The starting design is a nanobody that sits against bacterial ribosome-binding factor A, with its CDR3 loop running along an exposed strand and reaching onto the neighbouring helix.

Target: MSFRIQKVNSLIKEQIAEILTRELNLKSGVFLTIVKVDTTKDLRYTRIFISVFPEGDRKYVLTALKNEKINIQKILHNKLHLKIMPKVIFKLDTTEAEADKIEKILRKIKKEDK

Starting design: EVQLAESGGGLVEPGGSLRLSCAASGRPISTFAMGWGRQAPGKQRELVATILINGRTAYVDSVKGRFTISRDNAKNTVYLQMNSLKPEDTAVYYCNAAKQYKNFFFIDSWGQGTQVTVSS

The two are predicted to dock like this:
């Protein structure tokens, strides 16, 4: 991992904590853990891996993050003053089998809606 | 920076119990949410239990009712009591420390892991 990518990951990890705390209001009893931050080599994307408790509230949290993504991205850009600001992507930090299961269910729902 | 060292893993029969310990050094655990993750062979690490600074706990559904996380701030130690163990609980178990802000947790560090094997 290059020094520049390591620096970007560290800056985003540090700032995302403050941004989420201020900008995202989760209902009582729902918890969001930022497990790791990983920026692509071309600096185009930063993947933020998350874990949600309880597991039944994963969709709720992902929807909340989606609804605030543009705002989070804007605040992050303004705070970091990077010439090239990676796009932030929130991903569940789950097992491969569980991720595949969720993806298959989502494909089935989209197919049925047609 | 907090350093974490797990212990208490081993081989146990299905239905058995184990108690994992996580000794912390460098920083008091009283300022962290503490947790346990596990990694089975060929799988990604998953968080299974968390204990907040205020003592509230959270568990994934697969271990709820069987696993109990606890903390002893005076001993700077976190525990995971694992009861009614199943073969699917076989994994390396890792302790973690996370900075907590309201409902948000940011993992600061992981331990080295301790092997738990559930087999007849």
């Amino acid at each position: 991992m290059s020094f520049r990518i390591q620096k970007v990951n560290s800056l985003i990890k540090e700032q995302i904590a403050e941004i989420l705390t201020r900008e995202l209001n989760l209902k009582s009893g729902v918890f969001l853990t930022i497990v790791k931050v990983d920026t692509t080599k071309d600096l185009r994307y930063t993947r933020i891996f998350i874990s949600v408790f309880p597991e039944g509230d994963r969709k709720y949290v992902l929807t909340a993050l989606k609804n605030e993504k543009i705002n989070i991205q804007k605040i992050l850009h303004n705070k970091l003053h990077l010439k090239i600001m990676p796009k932030v992507i929130f991903k569940l930090d789950t097992t491969e089998a569980e991720a595949d299961k969720i993806e298959k269910i989502l494909r089935k729902i989209k197919k049925e809606d047609k | 920076e907090v350093q974490l060292a797990e212990s208490g893993g081993g081989l146990v029969e299905p239905g058995g119990s184990l108690r994992l310990s996580c000794a912390a050094s460098g920083r008091p655990i009283s300022t962290f949410a503490m947790g346990w993750g596990r990694q089975a062979p060929g799988k990604q690490r998953e968080l299974v239990a968390t204990i907040l600074i205020n003592g509230r706990t959270a568990y994934v559904d697969s271990v709820k009712g069987r696993f109990t996380i606890s903390r002893d701030n005076a001993k700077n130690t976190v525990y995971l009591q694992m009861n009614s163990l199943k073969p699917e609980d076989t994994a390396v178990y890792y302790c973690n420390a996370a900075k907590q802000y309201k409902n948000f947790f940011f993992i600061d560090s992981w331990g080295q892991g301790t092997q738990v094997t559930v087999s007849s």

All structures here are computer models, and the binding outcomes are predicted from them, not measured. Residues are numbered sequentially along each chain, without an antibody scheme.

The binder's Asn103, Phe105 and Ile107 form backbone hydrogen bonds with target Leu32 and Ile34, while its Phe104 and Phe106 face the helix. CDR2 and framework residues cover the target's sheet around Phe31 and Phe53. Each change is made to the working design, the best binder so far.

What does F105Y do?

Prediction: Affinity is essentially unchanged. Tyrosine rests on target Phe31 and Thr33 as phenylalanine does and keeps the same backbone bonds, so its hydroxyl appears to add nothing. The working design retains Phe105.

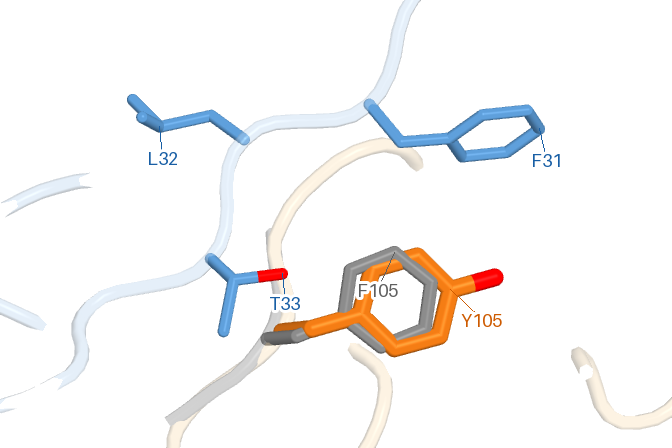
F105Y beside target Phe31, Leu32 and Thr33, with the old side chain gray, the new one orange and target residues blue. Throughout, dashed lines are the polar contacts of just the one model drawn; the description keeps to bonds found in a majority of the models.

How does A58F/F106V fare?

Prediction: Affinity rises, and both changes enter the working design. In CDR2, Ala58 touches target Phe53, whereas Phe58 also reaches target Phe31. In CDR3, Val106 keeps phenylalanine's contacts with target Ala17 and Ile34 and adds Lys13, although binder Asn103 loses target Leu26 and Lys27. Better coverage of the aromatic pair or a neater fit by the helix could explain the gain.

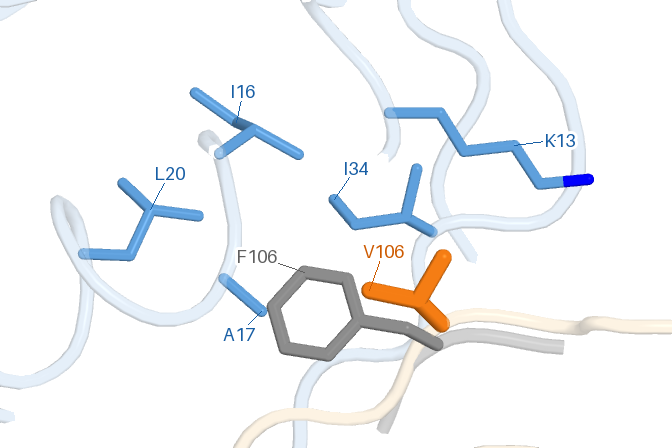
F106V among target Lys13, Ala17, Leu20 and Ile34.

What follows from F58T/V106F?

Prediction: The effect is negative. Binder Thr58 still meets target Phe31 and Phe53, while the restored Phe106 trades target Lys13 for Ile16 and Leu20. Binder Lys102 even gains a hydrogen bond to the backbone of target Thr21. Extra contacts evidently need not mean a better fit, and either change could be responsible.

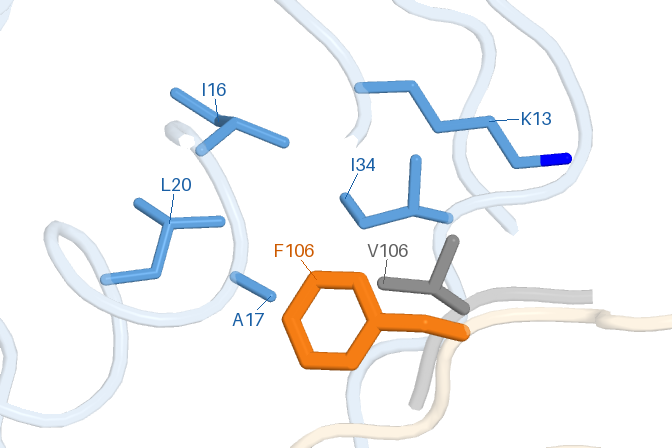
V106F with target Lys13, Ile16, Ala17, Leu20 and Ile34.

What about V106D?

Prediction: Affinity falls sharply. Aspartate forms a salt bridge with target Lys13 but gives up valine's contacts with Ala17 and Ile34. The ion pair probably cannot repay the cost of placing a charge against this nonpolar patch.

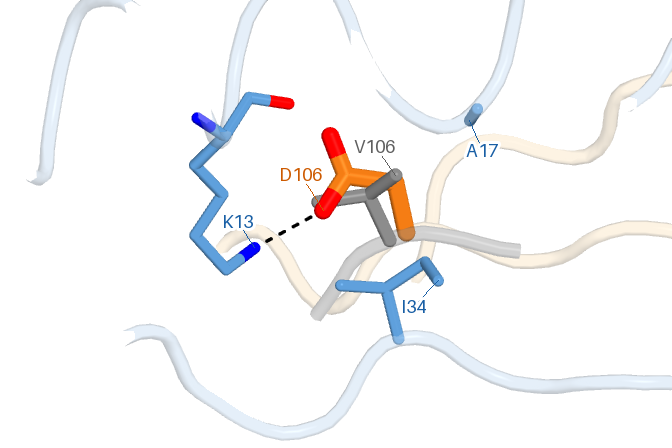
V106D near target Lys13, Ala17 and Ile34.

What happens with N103F/V106I?

Prediction: The effect is strongly negative. Binder Ile106 keeps valine's partners. Phe103 loses asparagine's hydrogen bond to the backbone of target Val30 and its contact with Phe31, settling instead on target Leu24 and Leu26, which binder Phe104 relinquishes. The adjacent rings may compete for one surface, though isoleucine's extra bulk could also matter.

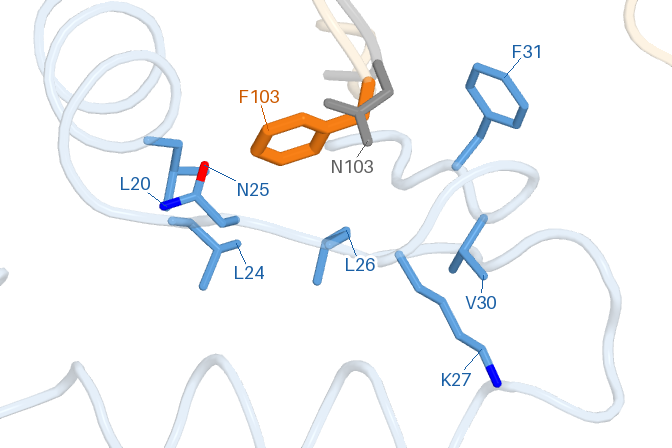
N103F beside target Leu24, Leu26, Val30 and Phe31.

How does the design respond to I107Y?

Prediction: Affinity falls steeply. Tyrosine retains isoleucine's backbone bonds and its contacts with target Thr33 and Val35, but the nanobody shifts. In its framework, Leu47 leaves target Thr33 and Ser51, and Val60 leaves target Glu55. The larger ring seems to fit only by unseating other parts of the interface.

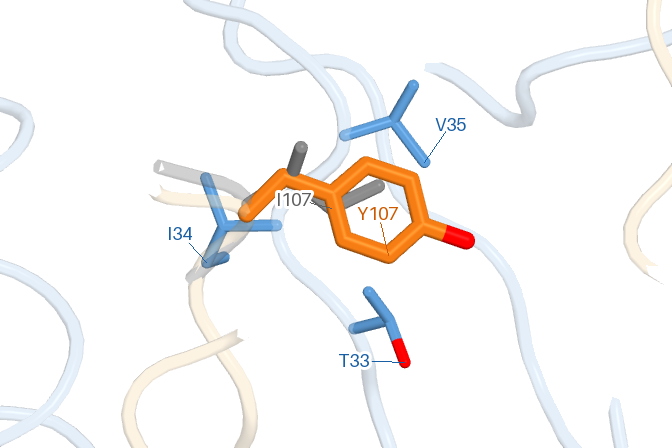
I107Y over target Thr33, Ile34 and Val35.

What comes of N103L/I107S?

Prediction: The effect is heavily negative. No reliable binding arrangement emerges, so the new contacts are unknown. Leucine cannot make the side-chain hydrogen bond from binder Asn103 to target Val30, and serine presumably offers too little nonpolar surface to target Thr33 and Val35.

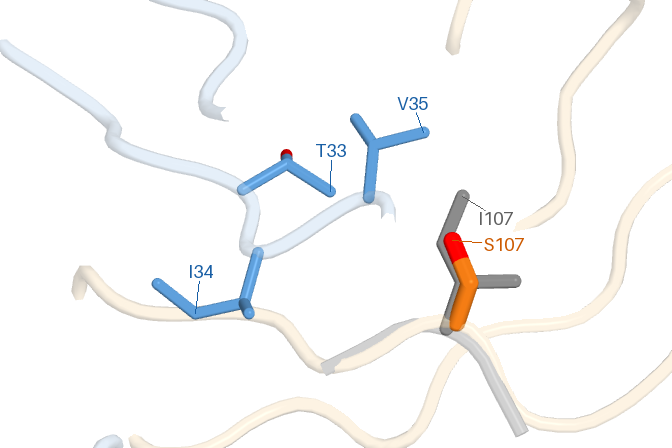
I107S with target Thr33, Ile34 and Val35.

What does V106G bring?

Prediction: Affinity falls. Glycine loses target Lys13 and only grazes Ala17 and Ile34. Removing the side chain likely leaves this patch uncovered and may loosen CDR3.

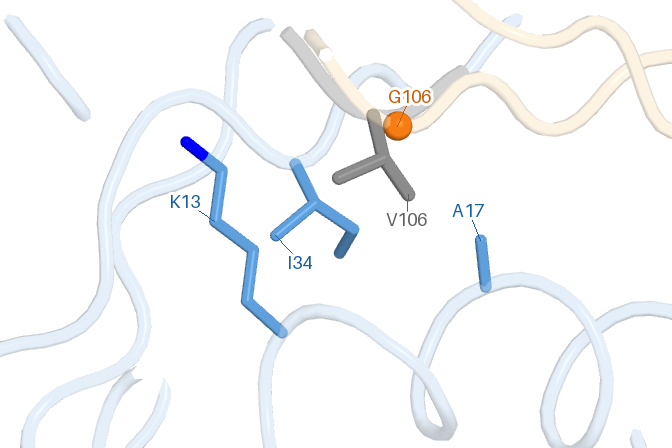
V106G facing target Lys13, Ala17 and Ile34.

How does N103I/F104Q compare?

Prediction: Affinity falls a long way. Binder Ile103 exchanges the hydrogen bond to target Val30 for contact with Leu26. Where binder Phe104 spans target Leu20, Thr21, Leu24, Leu26 and Leu32, glutamine loses Leu24 and Leu26 and gains a hydrogen bond to Thr21. A polar amide is plausibly a poor match for so many leucines.

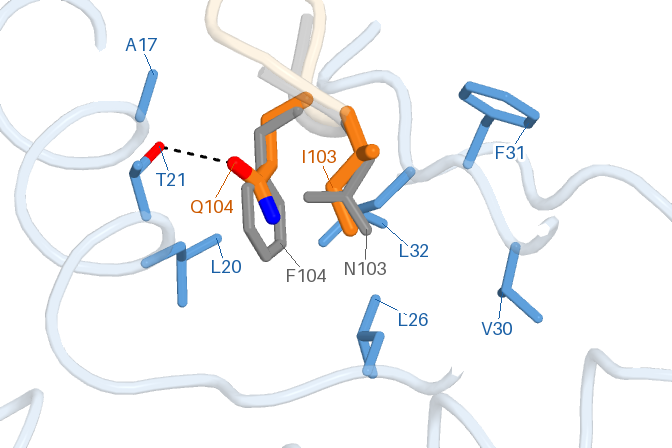
N103I/F104Q among target Leu20, Thr21, Leu26, Val30 and Leu32.

And N103I alone?

Prediction: The effect is neutral. Isoleucine again contacts target Leu26 and Phe31 and keeps the backbone bond to Leu32, so the lost bond to Val30 appears dispensable. This points to F104Q as the main cause of the previous fall. The working design keeps Asn103.

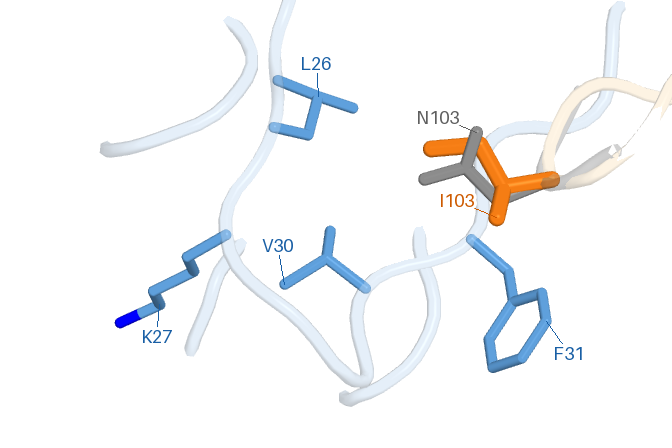
N103I near target Leu26, Lys27, Val30 and Phe31.

What is the effect of F58W/V106T?

Prediction: It is negative. Binder Trp58 holds target Phe31 but loses Phe53, and binder Thr106 holds target Lys13 and Ile34 but loses Ala17. An oversized ring, a hydroxyl replacing one of valine's methyl groups, or both may be to blame.

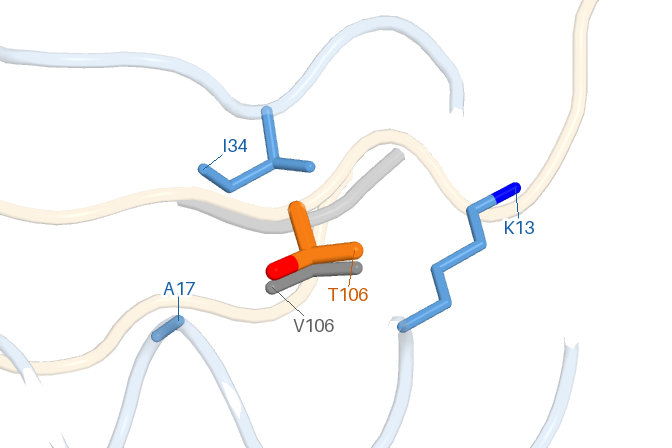
V106T beside target Lys13, Ala17 and Ile34.

Where does V106E lead?

Prediction: Affinity falls. Glutamate touches target Lys13 but abandons Ala17 and Ile34. As with aspartate, the nearby lysine seems insufficient to make an acid welcome here.

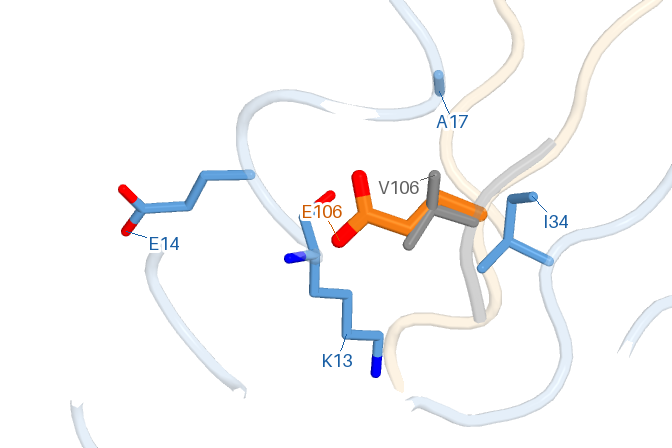
V106E with target Lys13, Glu14, Ala17 and Ile34.

What happens with F105A?

Prediction: The effect is positive, and Ala105 joins Phe58 and Val106 in the working design. Alanine keeps the backbone bonds to target Leu32 and Ile34 and still touches Phe31. It loses target Thr33, and binder Asn103 loses target Phe31. The contacts do not explain the gain, though they suggest that the backbone matters more here than a ring.

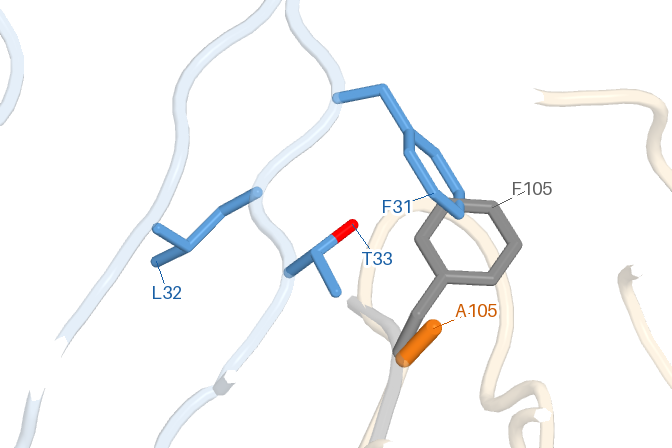
F105A over target Phe31, Leu32 and Thr33.

How does Y59P/I107F fare?

Prediction: Affinity falls. In CDR2, Tyr59 only brushes target Phe53, and proline makes no lasting contact. Binder Phe107 keeps its backbone bonds and target Val35 but loses Thr33. Binder Ala33 and Arg56 pick up target Phe31 and Gly29, respectively, yet binder Leu47 leaves target Thr33 and Ser51. That echo of I107Y suggests the ring is a problem, although proline may contribute.

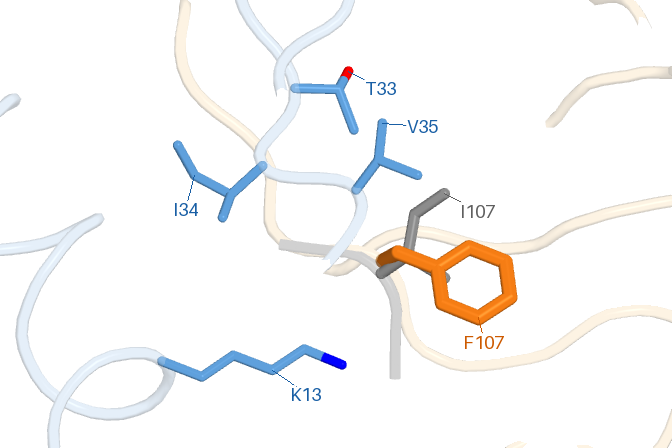
I107F beside target Lys13, Thr33, Ile34 and Val35.

What about L52F/R56Y, both in CDR2?

Prediction: Affinity holds about level, and neither change is kept. Binder Phe52 contacts target Phe31 as leucine does. Binder Tyr56 joins it there, replacing an arginine that skims target Gly29, while binder Ala105 loses target Phe31. Contact with that ring seems merely to be redistributed.

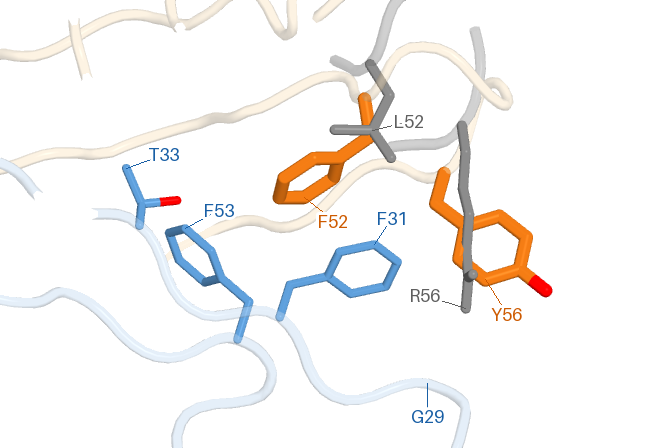
L52F/R56Y around target Gly29, Phe31, Thr33 and Phe53.

What does Y59E/N103L do?

Prediction: The effect is negligible, so the working design stands. Binder Glu59 remains as marginal to target Phe53 as tyrosine, Leu103 preserves the backbone bond to target Leu32, and binder Thr50 gains target Phe31. Both changed positions appear tolerant, which casts suspicion on serine in the earlier N103L/I107S design.

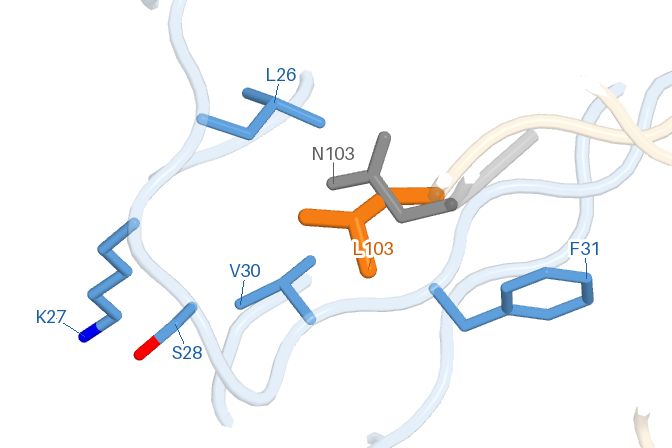
N103L near target Leu26, Lys27, Val30 and Phe31.

What follows from F58L/F104V?

Prediction: Affinity rises, and both changes are kept. Binder Leu58 still bridges target Phe31 and Phe53. Binder Val104 retains target Leu20, Thr21 and Leu32, giving up Leu24 and Leu26 and adding Ala17. Glutamine loses those same leucines, so nonpolar character may matter more here than reach, though neither change can be credited separately.

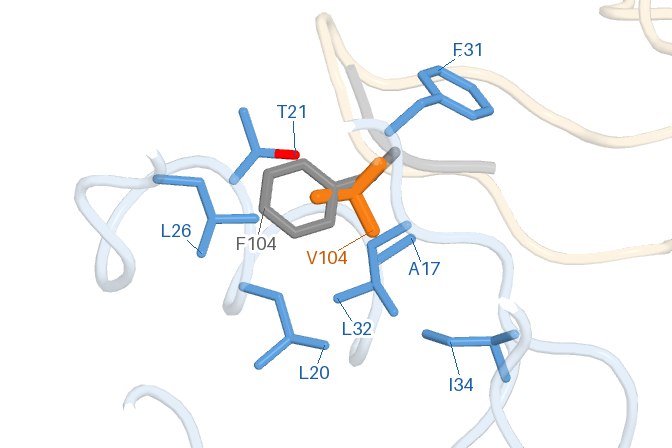
F104V among target Ala17, Leu20, Thr21, Leu26 and Leu32.

How does L52G/I107W compare?

Prediction: The effect is strongly negative, and neither change is kept. The nanobody cannot be placed reliably on the target, leaving its new contacts unknown. Glycine removes the CDR2 side chain that rests on target Phe31, and tryptophan may be too bulky for isoleucine's place over target Thr33 and Val35. That would agree with the other rings tried at 107, though either change could contribute.

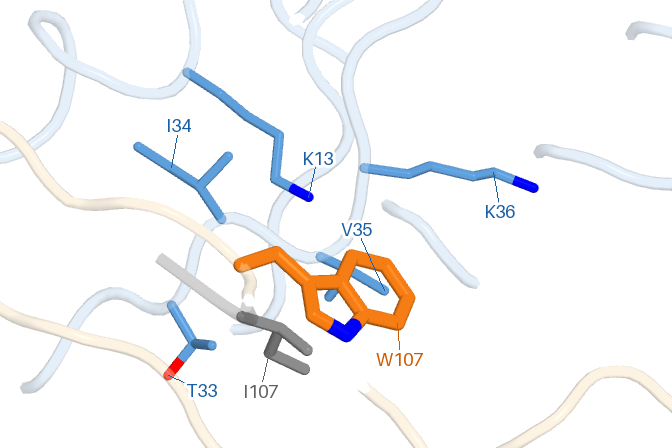
I107W laid onto the working design's pose, beside target Lys13, Thr33, Ile34, Val35 and Lys36.

The working design, A58L/F104V/F105A/F106V relative to the start, is the best overall, with a large rise in predicted affinity and a confidently modelled interface.

Final design: EVQLAESGGGLVEPGGSLRLSCAASGRPISTFAMGWGRQAPGKQRELVATILINGRTLYVDSVKGRFTISRDNAKNTVYLQMNSLKPEDTAVYYCNAAKQYKNVAVIDSWGQGTQVTVSS

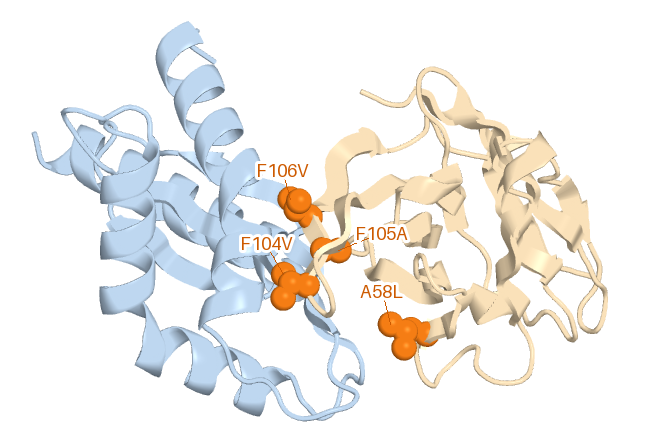
The final complex, with the target pale blue, the binder pale orange and side chains that differ from the start as orange spheres.

What does this target want from a binder?

The predictions favor a CDR3 whose backbone at positions 103, 105 and 107 pairs with target Leu32 and Ile34, supported by compact nonpolar side chains. These are valine at 104 against target Leu20 and Leu32, alanine at 105, valine at 106 between target Ala17 and Ile34, and isoleucine at 107 over target Thr33 and Val35. They also favor a nonpolar residue such as leucine at binder position 58, spanning target Phe31 and Phe53, with framework Leu47 seated on the sheet.

Binder position 103 accepts asparagine, isoleucine or leucine, and extra rings at 52 and 56 bring no predicted benefit. The models argue against acids or glycine at 106, glutamine at 104 and tyrosine at 107. Designs with paired changes also cast doubt on serine and other rings at 107, and on phenylalanine at 103.